# Side-chain choices in an antibody against a YCII-related protein

The target, a YCII-related domain-containing protein from Actinoplanes: MYLMISTYRAPLEQVDEARTAHLAFVDELQRAGVLVSAGRQDPPVGGILLLDVESEARAHELLADDPYVRQGLADYAATGWLPTRGVLADWKSPTA

The starting antibody Fv: VH: EVQLVESGGGLIQPGGSLRLSCAASGLTVSNYRMSWVRQAPGKGLEWVSVIDLLGNTSYADSVKGRFTISRDNSKNTLYLQMNSLRAEDTAVYYCARQGFTDSSWGQGTLVTVSS VL: DIQMTQSPSSLSASVGDRVTITCQASQDVKKLLNWYQQKPGKAPKLLIYDAKKLQTGVPSRFSGSGSGTDFTFTISSLQPEDIATYYCQQLAEPPLTFGQGTRLEIK

Predicted complex (target, then binder):
Amino acid sequence: MYLMISTYRAPLEQVDEARTAHLAFVDELQRAGVLVSAGRQDPPVGGILLLDVESEARAHELLADDPYVRQGLADYAATGWLPTRGVLADWKSPTA
Amino acid sequence: EVQLVESGGGLIQPGGSLRLSCAASGLTVSNYRMSWVRQAPGKGLEWVSVIDLLGNTSYADSVKGRFTISRDNSKNTLYLQMNSLRAEDTAVYYCARQGFTDSSWGQGTLVTVSS
Amino acid sequence: DIQMTQSPSSLSASVGDRVTITCQASQDVKKLLNWYQQKPGKAPKLLIYDAKKLQTGVPSRFSGSGSGTDFTFTISSLQPEDIATYYCQQLAEPPLTFGQGTRLEIK
Repeated sequence: MYLMISTYRAPLEQVDEARTAHLAFVDELQRAGVLVSAGRQDPPVGGILLLDVESEARAHELLADDPYVRQGLADYAATGWLPTRGVLADWKSPTA
Repeated sequence: EVQLVESGGGLIQPGGSLRLSCAASGLTVSNYRMSWVRQAPGKGLEWVSVIDLLGNTSYADSVKGRFTISRDNSKNTLYLQMNSLRAEDTAVYYCARQGFTDSSWGQGTLVTVSS
Repeated sequence: DIQMTQSPSSLSASVGDRVTITCQASQDVKKLLNWYQQKPGKAPKLLIYDAKKLQTGVPSRFSGSGSGTDFTFTISSLQPEDIATYYCQQLAEPPLTFGQGTRLEIK
């Protein structure tokens, strides 16, 4: 799994102008079965998407179409993660 | 620069089959939701089919059961298999990537279904 | 399925006129609505995305507004090169339905 942490590169008001399209993009990832979880950071300096994909490169490829990325409002950093505890330790892709 | 190039159109009799191809460059088809959209002569745009990032597909009722969208990621190519063709399937068929902040379209390939 | 009802189906206007085209969705599509221009023999060209945002290179005389179910596309001062058919499309859910189109002519 890949923990994709975004950092906003614009004021929150400007980021929020693209939020409807961003959430529609996140909903598409969820329907496709690659999204384990998503949320906005608190405080709201970015977002976090946990993706079930085969590589860091694949995670970045899919997120290149995020409206926040396309409009220069956010950048993603990736951290690979292997869950060993909690509810995600047994997670299975719903489309696999 | 993104380019989408459709091919495989032509004249076919009713009940026949065709496979359309859409060769992509400047984008990777597996990274995007990809669609086929058609336009009958003198008519409006009609959405036909979509394939998502994991290969899940959806179809307009008018083509369901007759058309199959697919892709070959190794060739970076989208396909539309069209079976049991009818006169009302006569149209220009566009391959499209339709994102939430932009879109890319091919120039279309003409399919004519006529006796 | 979400039905998109576009109005009018055709219109004729003079150079310099303000032109307005409407699109109504049968269900809430939020702001997930695109406007396209299509000239004869050409693929559609995206003008407006996310209901109101201009695509790069699109002249500022084009604008869009609305959210939910009711959307408006406006050309503030019609130019001769704006002769085309215009379409709305919802991107909220498949089938990604189009309006039936509005054919725009110059008087």

The site is mostly helical, mixing small and nonpolar target residues (A24, F25, A32, L62) with charged ones (E28, R58, D65, R70). Numbering is sequential along each chain. All structures and outcomes here come from computation, not experiment. Each step modifies the reference, the best design so far.

## Step 1

Looking at heavy-chain R33→Y with light-chain Y49→H, D50→H and K53→R, the predicted binding verdict is strongly unfavorable. Tyrosine cannot reproduce R33's salt bridge to target E28, and K53's hydrogen bonds to target E17 and Q71 are also at stake. No reliable pose emerges, so the cause is unresolved.

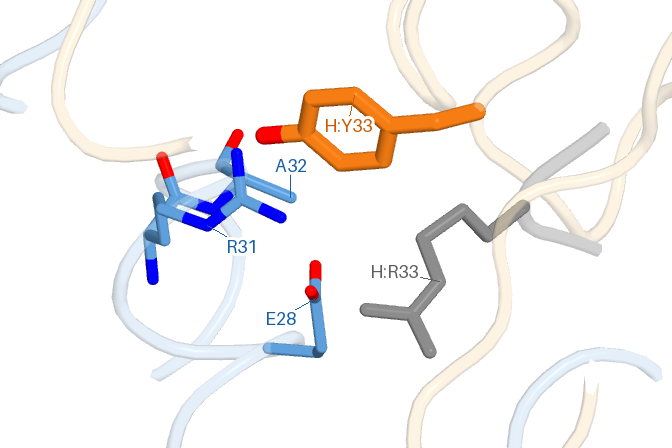
Heavy-chain R33→Y near target E28, R31 and A32, with the old side chain gray, the new orange and the target blue. Only one of the repeated predictions is pictured each time, with dashes for its possible hydrogen bonds; the text goes by what most predictions agree on, which may be fewer bonds.

## Step 2

The heavy-chain R33→H, D52→V and L54→A variant is predicted to bind much less strongly. Histidine is short and mostly uncharged, probably a poor partner for target E28, while alanine offers less surface than L54 did to target A32, G33 and V34. The model cannot place this variant confidently.

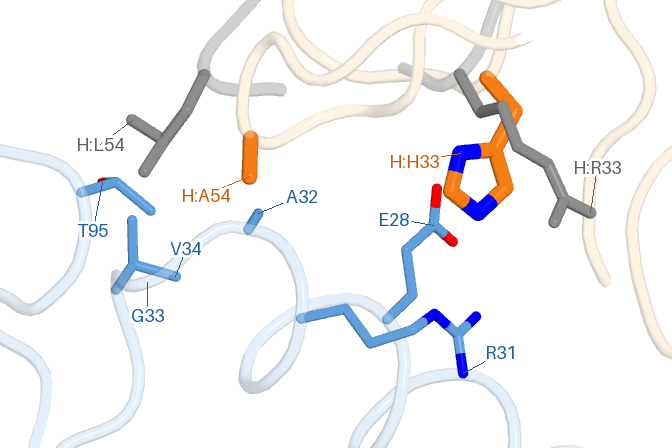
Heavy-chain R33→H and L54→A, overlaid on the earlier pose, near target E28, A32 and V34.

## Step 3

If heavy-chain L54→T goes ahead, the reference is expected to remain the better binder. Threonine is shorter and more polar, so it may cover target A32 through V34 less well here, although the pose is too uncertain to confirm this.

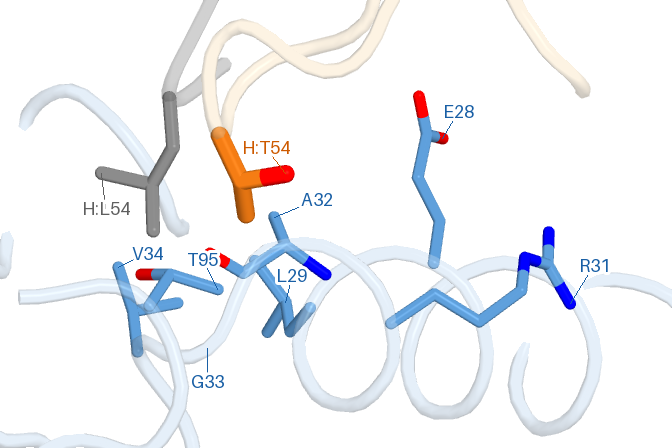
Heavy-chain L54→T, overlaid on the earlier pose, near target A32, G33 and V34.

## Step 4

Light-chain K31→T is probably a better binder, by prediction, and becomes the reference. Lysine rested against target T20, which threonine only grazes, while heavy-chain T101 gains contact with target R70. Trimming a long, flexible side chain may let the antibody settle better, but the local contacts do not explain the gain.

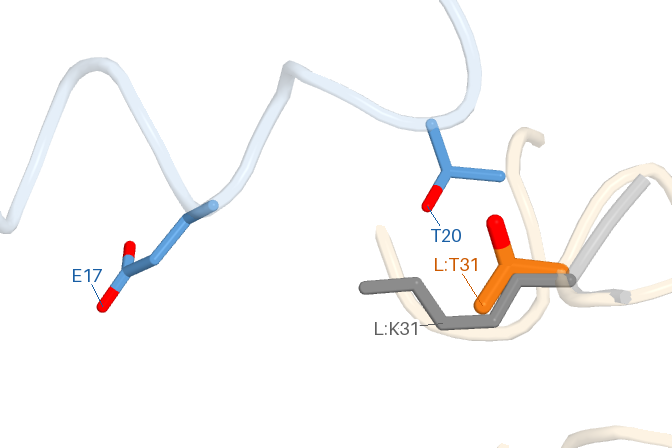
Light-chain K31→T beside target E17 and T20.

## Step 5

For heavy-chain R33→S and L54→R with light-chain Y49→M and K53→T, the computed verdict is strongly unfavorable. The salt bridge to target E28 becomes impossible, and a charge replaces the leucine lying against target V34. Either could hurt, but there is no dependable pose to inspect.

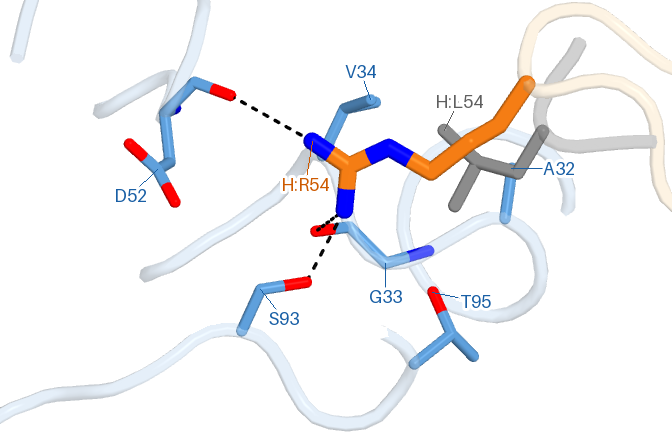
Heavy-chain L54→R near target A32, V34 and T95.

## Step 6

The variant with heavy-chain S30→V and light-chain T31→G, L32→F and D50→N probably binds far less strongly in the model. L32 fits against target T20, A21 and A24, where a rigid ring might crowd the helix. With several replacements and an uncertain pose, that remains a guess.

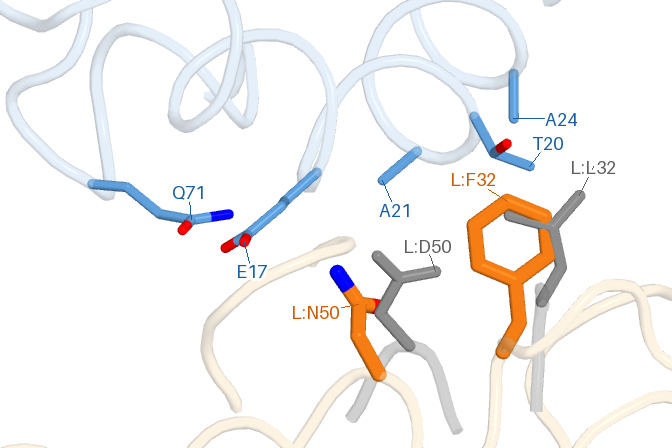
Light-chain L32→F and D50→N near target E17, T20, A21 and A24.

## Step 7

With heavy-chain R33→H, L54→Y and G99→K plus light-chain D50→H, the reference is expected to stay far ahead. Lysine might seem suited to target D65, which G99 brushes, but glycine may provide room or flexibility that the loop needs. R33's charge is also largely lost, and no convincing pose appears.

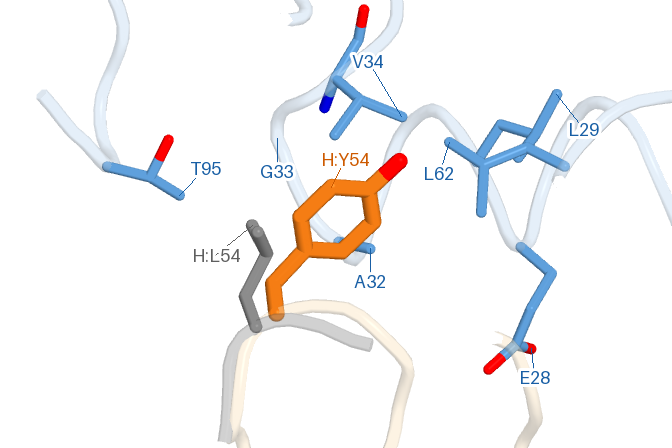
Heavy-chain L54→Y, overlaid on the earlier pose, near target A32, V34 and L62.

## Step 8

Heavy-chain L54→F and N56→S with light-chain K30→R and K53→R give a much worse predicted binder. These replacements preserve charge and broad chemical character, yet the complex cannot be modelled confidently. Shape may matter where L54 meets target V34, or where the lysines meet target T20, E17 and Q71.

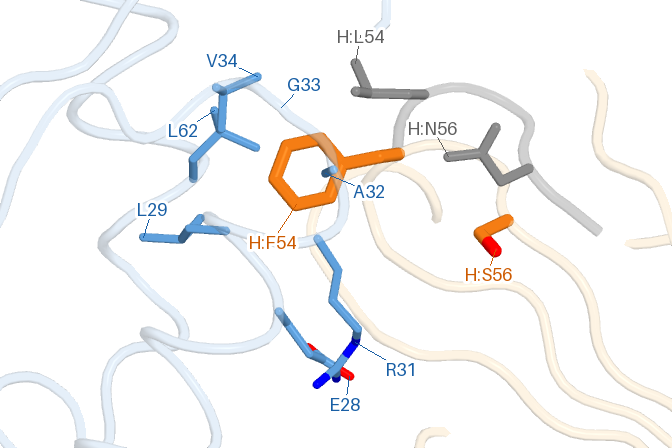
Heavy-chain L54→F and N56→S near target R31, A32 and V34.

## Step 9

Looking at light-chain D50→I alone, the predicted verdict is strongly unfavorable. Aspartate makes only glancing contact with target E17 and A21, which does not explain why the pose becomes unreliable. Perhaps it supports the neighboring antibody loops in a way that nonpolar isoleucine cannot.

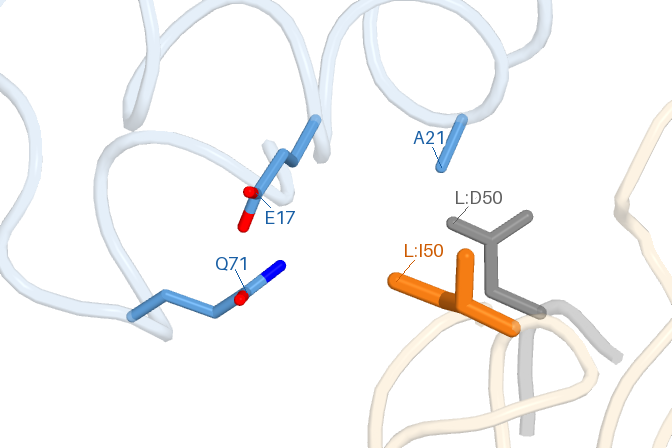
Light-chain D50→I near target E17, A21 and Q71.

## Step 10

The heavy-chain S30→R, L53→I and Q98→F variant is predicted to bind much more strongly and becomes the reference.

R30 keeps the backbone hydrogen bond to target R58, lies against that residue despite their like charges, and adds a salt bridge to target E54. I53 retains leucine's contacts with target A32 and L62, adding V34 and a backbone hydrogen bond to R58. Its earlier branching may suit this nonpolar patch. Nearby, heavy-chain N31 gains a hydrogen bond to target E61 and contact with L62. F98, like the glutamine before it, has no lasting target contact. No single replacement can take the credit.

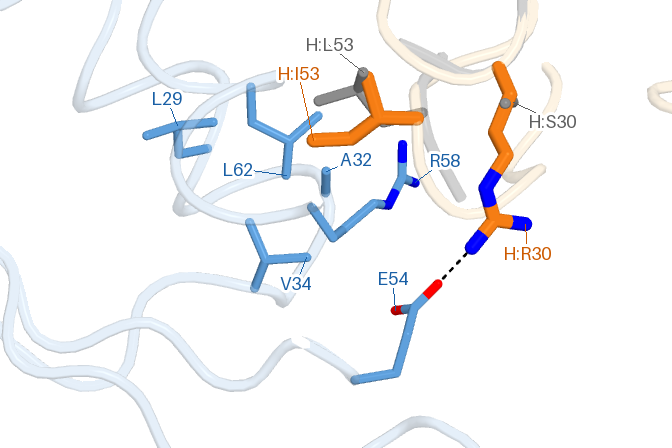
Heavy-chain L53→I and S30→R near target A32, V34, E54, R58 and L62.

## Step 11

If heavy-chain D52→H goes ahead, the reference is expected to remain the better binder. Histidine loses aspartate's contact with target A32. Heavy-chain I53 loses target V34 and its bond to R58, and heavy-chain N56 loses a hydrogen bond to the target A32 backbone. Heavy-chain R33 also sits near the like charge of target R31. The small, acidic aspartate plausibly organizes this region.

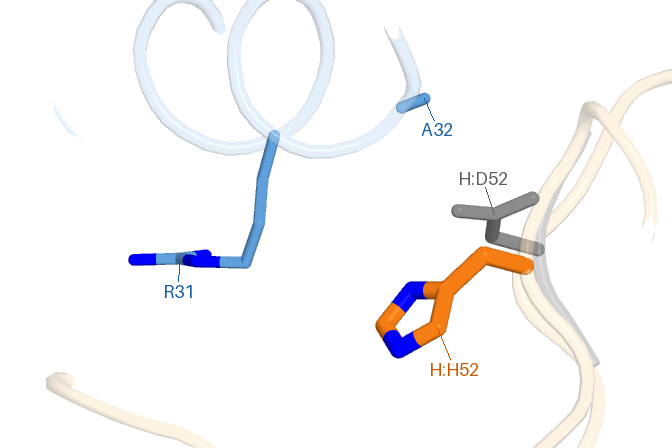
Heavy-chain D52→H beside target R31 and A32.

## Step 12

Heavy-chain R30→S, Y32→H and L54→T with light-chain P94→D yield a better predicted binder, which becomes the reference.

H32 hydrogen-bonds to target D65, where tyrosine only packed. T54 trades leucine's broader coverage for contact with target A32 and a hydrogen bond to its backbone, while heavy-chain N56 loses its own bond there. S30 gives up the salt bridge to target E54 but keeps the backbone bond to R58. D94 loses proline's contact with target R31, and heavy-chain F100 gains target E28.

The new hydrogen bonds may outweigh these losses. Since L54→T alone fared worse in step 3, either its surroundings now suit it or the other replacements compensate.

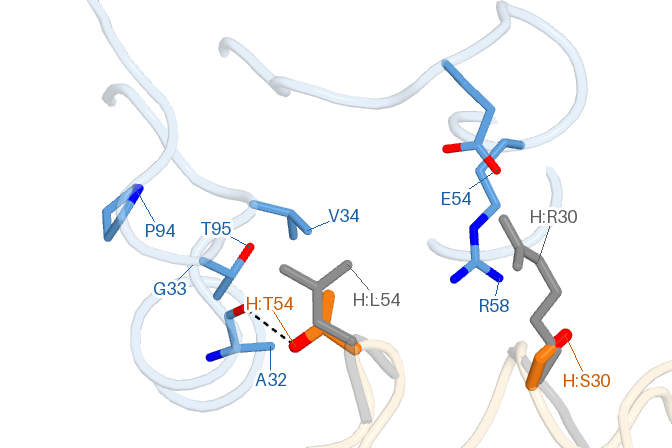
Heavy-chain L54→T and R30→S near target A32, V34, E54 and R58.

## Step 13

For heavy-chain D52→E, I53→N and R97→N, the computed verdict is strongly unfavorable. The replacements lengthen the side chain beside target A32, make the one facing target L62 polar, and remove the charge paired with target D65. Each could contribute, and no trustworthy pose separates them.

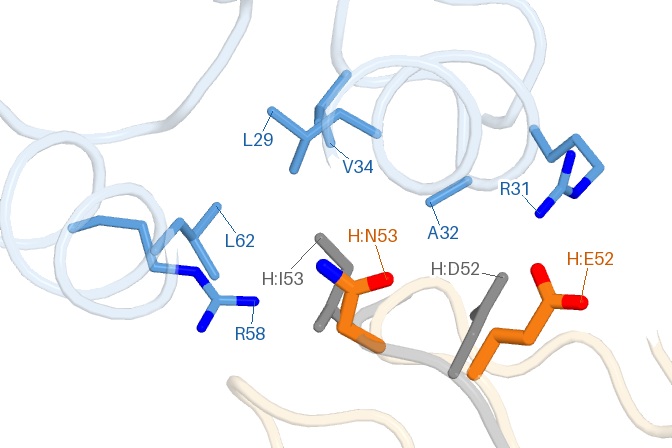
Heavy-chain I53→N and D52→E, overlaid on the earlier pose, near target A32, R58 and L62.

## Step 14

The heavy-chain S30→V, R33→K, R97→S and F100→R variant is predicted to bind much less strongly. Lysine retains a charge for target E28, but serine cannot form R97's salt bridge to target D65. Arginine probably suits target A24 and F25 less well than a phenyl ring does. The pose is again uncertain.

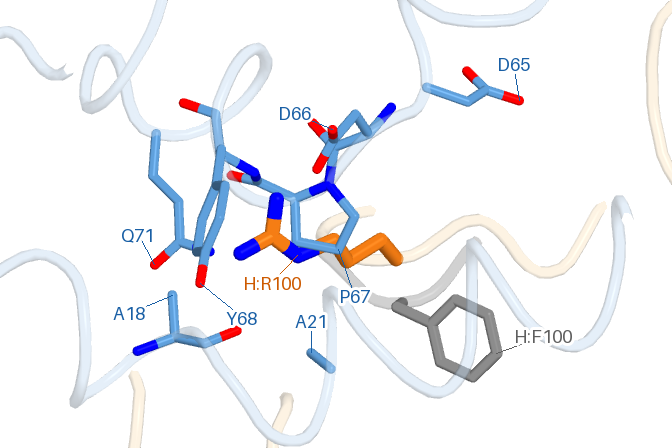
Heavy-chain F100→R, overlaid on the earlier pose, near target A21, D65 and P67.

## Step 15

If heavy-chain R33→S goes ahead, the reference is expected to keep its lead in binding. Serine loses both the packing and the salt bridge with target E28, and the pose shifts. This isolated replacement suggests that arginine's reach and charge help position the antibody.

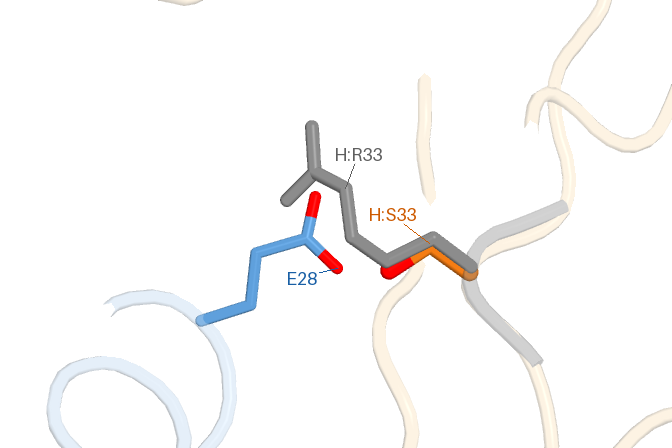
Heavy-chain R33→S beside target E28.

## What the predictions favor

The best design comes from step 12 and is predicted to bind far better than the start, with a confidently modelled interface. It carries heavy-chain Y32→H, L53→I, L54→T and Q98→F, plus light-chain K31→T and P94→D.

Its sequence: VH: EVQLVESGGGLIQPGGSLRLSCAASGLTVSNHRMSWVRQAPGKGLEWVSVIDITGNTSYADSVKGRFTISRDNSKNTLYLQMNSLRAEDTAVYYCARFGFTDSSWGQGTLVTVSS VL: DIQMTQSPSSLSASVGDRVTITCQASQDVKTLLNWYQQKPGKAPKLLIYDAKKLQTGVPSRFSGSGSGTDFTFTISSLQPEDIATYYCQQLAEDPLTFGQGTRLEIK

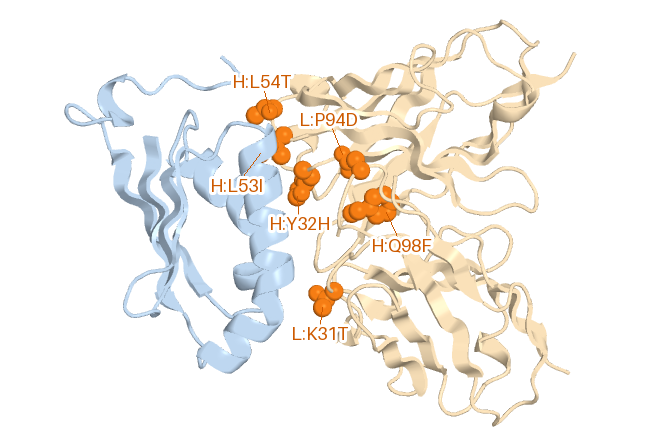
The final complex, with the target pale blue, the antibody pale orange and side chains differing from the start as orange spheres.

The predictions favor paired charges: heavy-chain R33 with target E28, R97 with target D65, and D102 with target R70. Nonpolar contact comes from heavy-chain F100 on target A24 and F25, heavy-chain I53 on target A32 and L62, and light-chain L32 on target T20, A21 and A24. Hydrogen bonds link heavy-chain N31 to target R58 and E61, H32 to target D65, T54 to the target A32 backbone, and light-chain K53 to target E17 and Q71.

Single replacements support threonine at light-chain 31 and argue against serine at heavy-chain 33, histidine at heavy-chain 52 and isoleucine at light-chain 50. Bulky residues at heavy-chain 54 and loss of heavy-chain R97 also look unpromising, though they were tested only in combinations.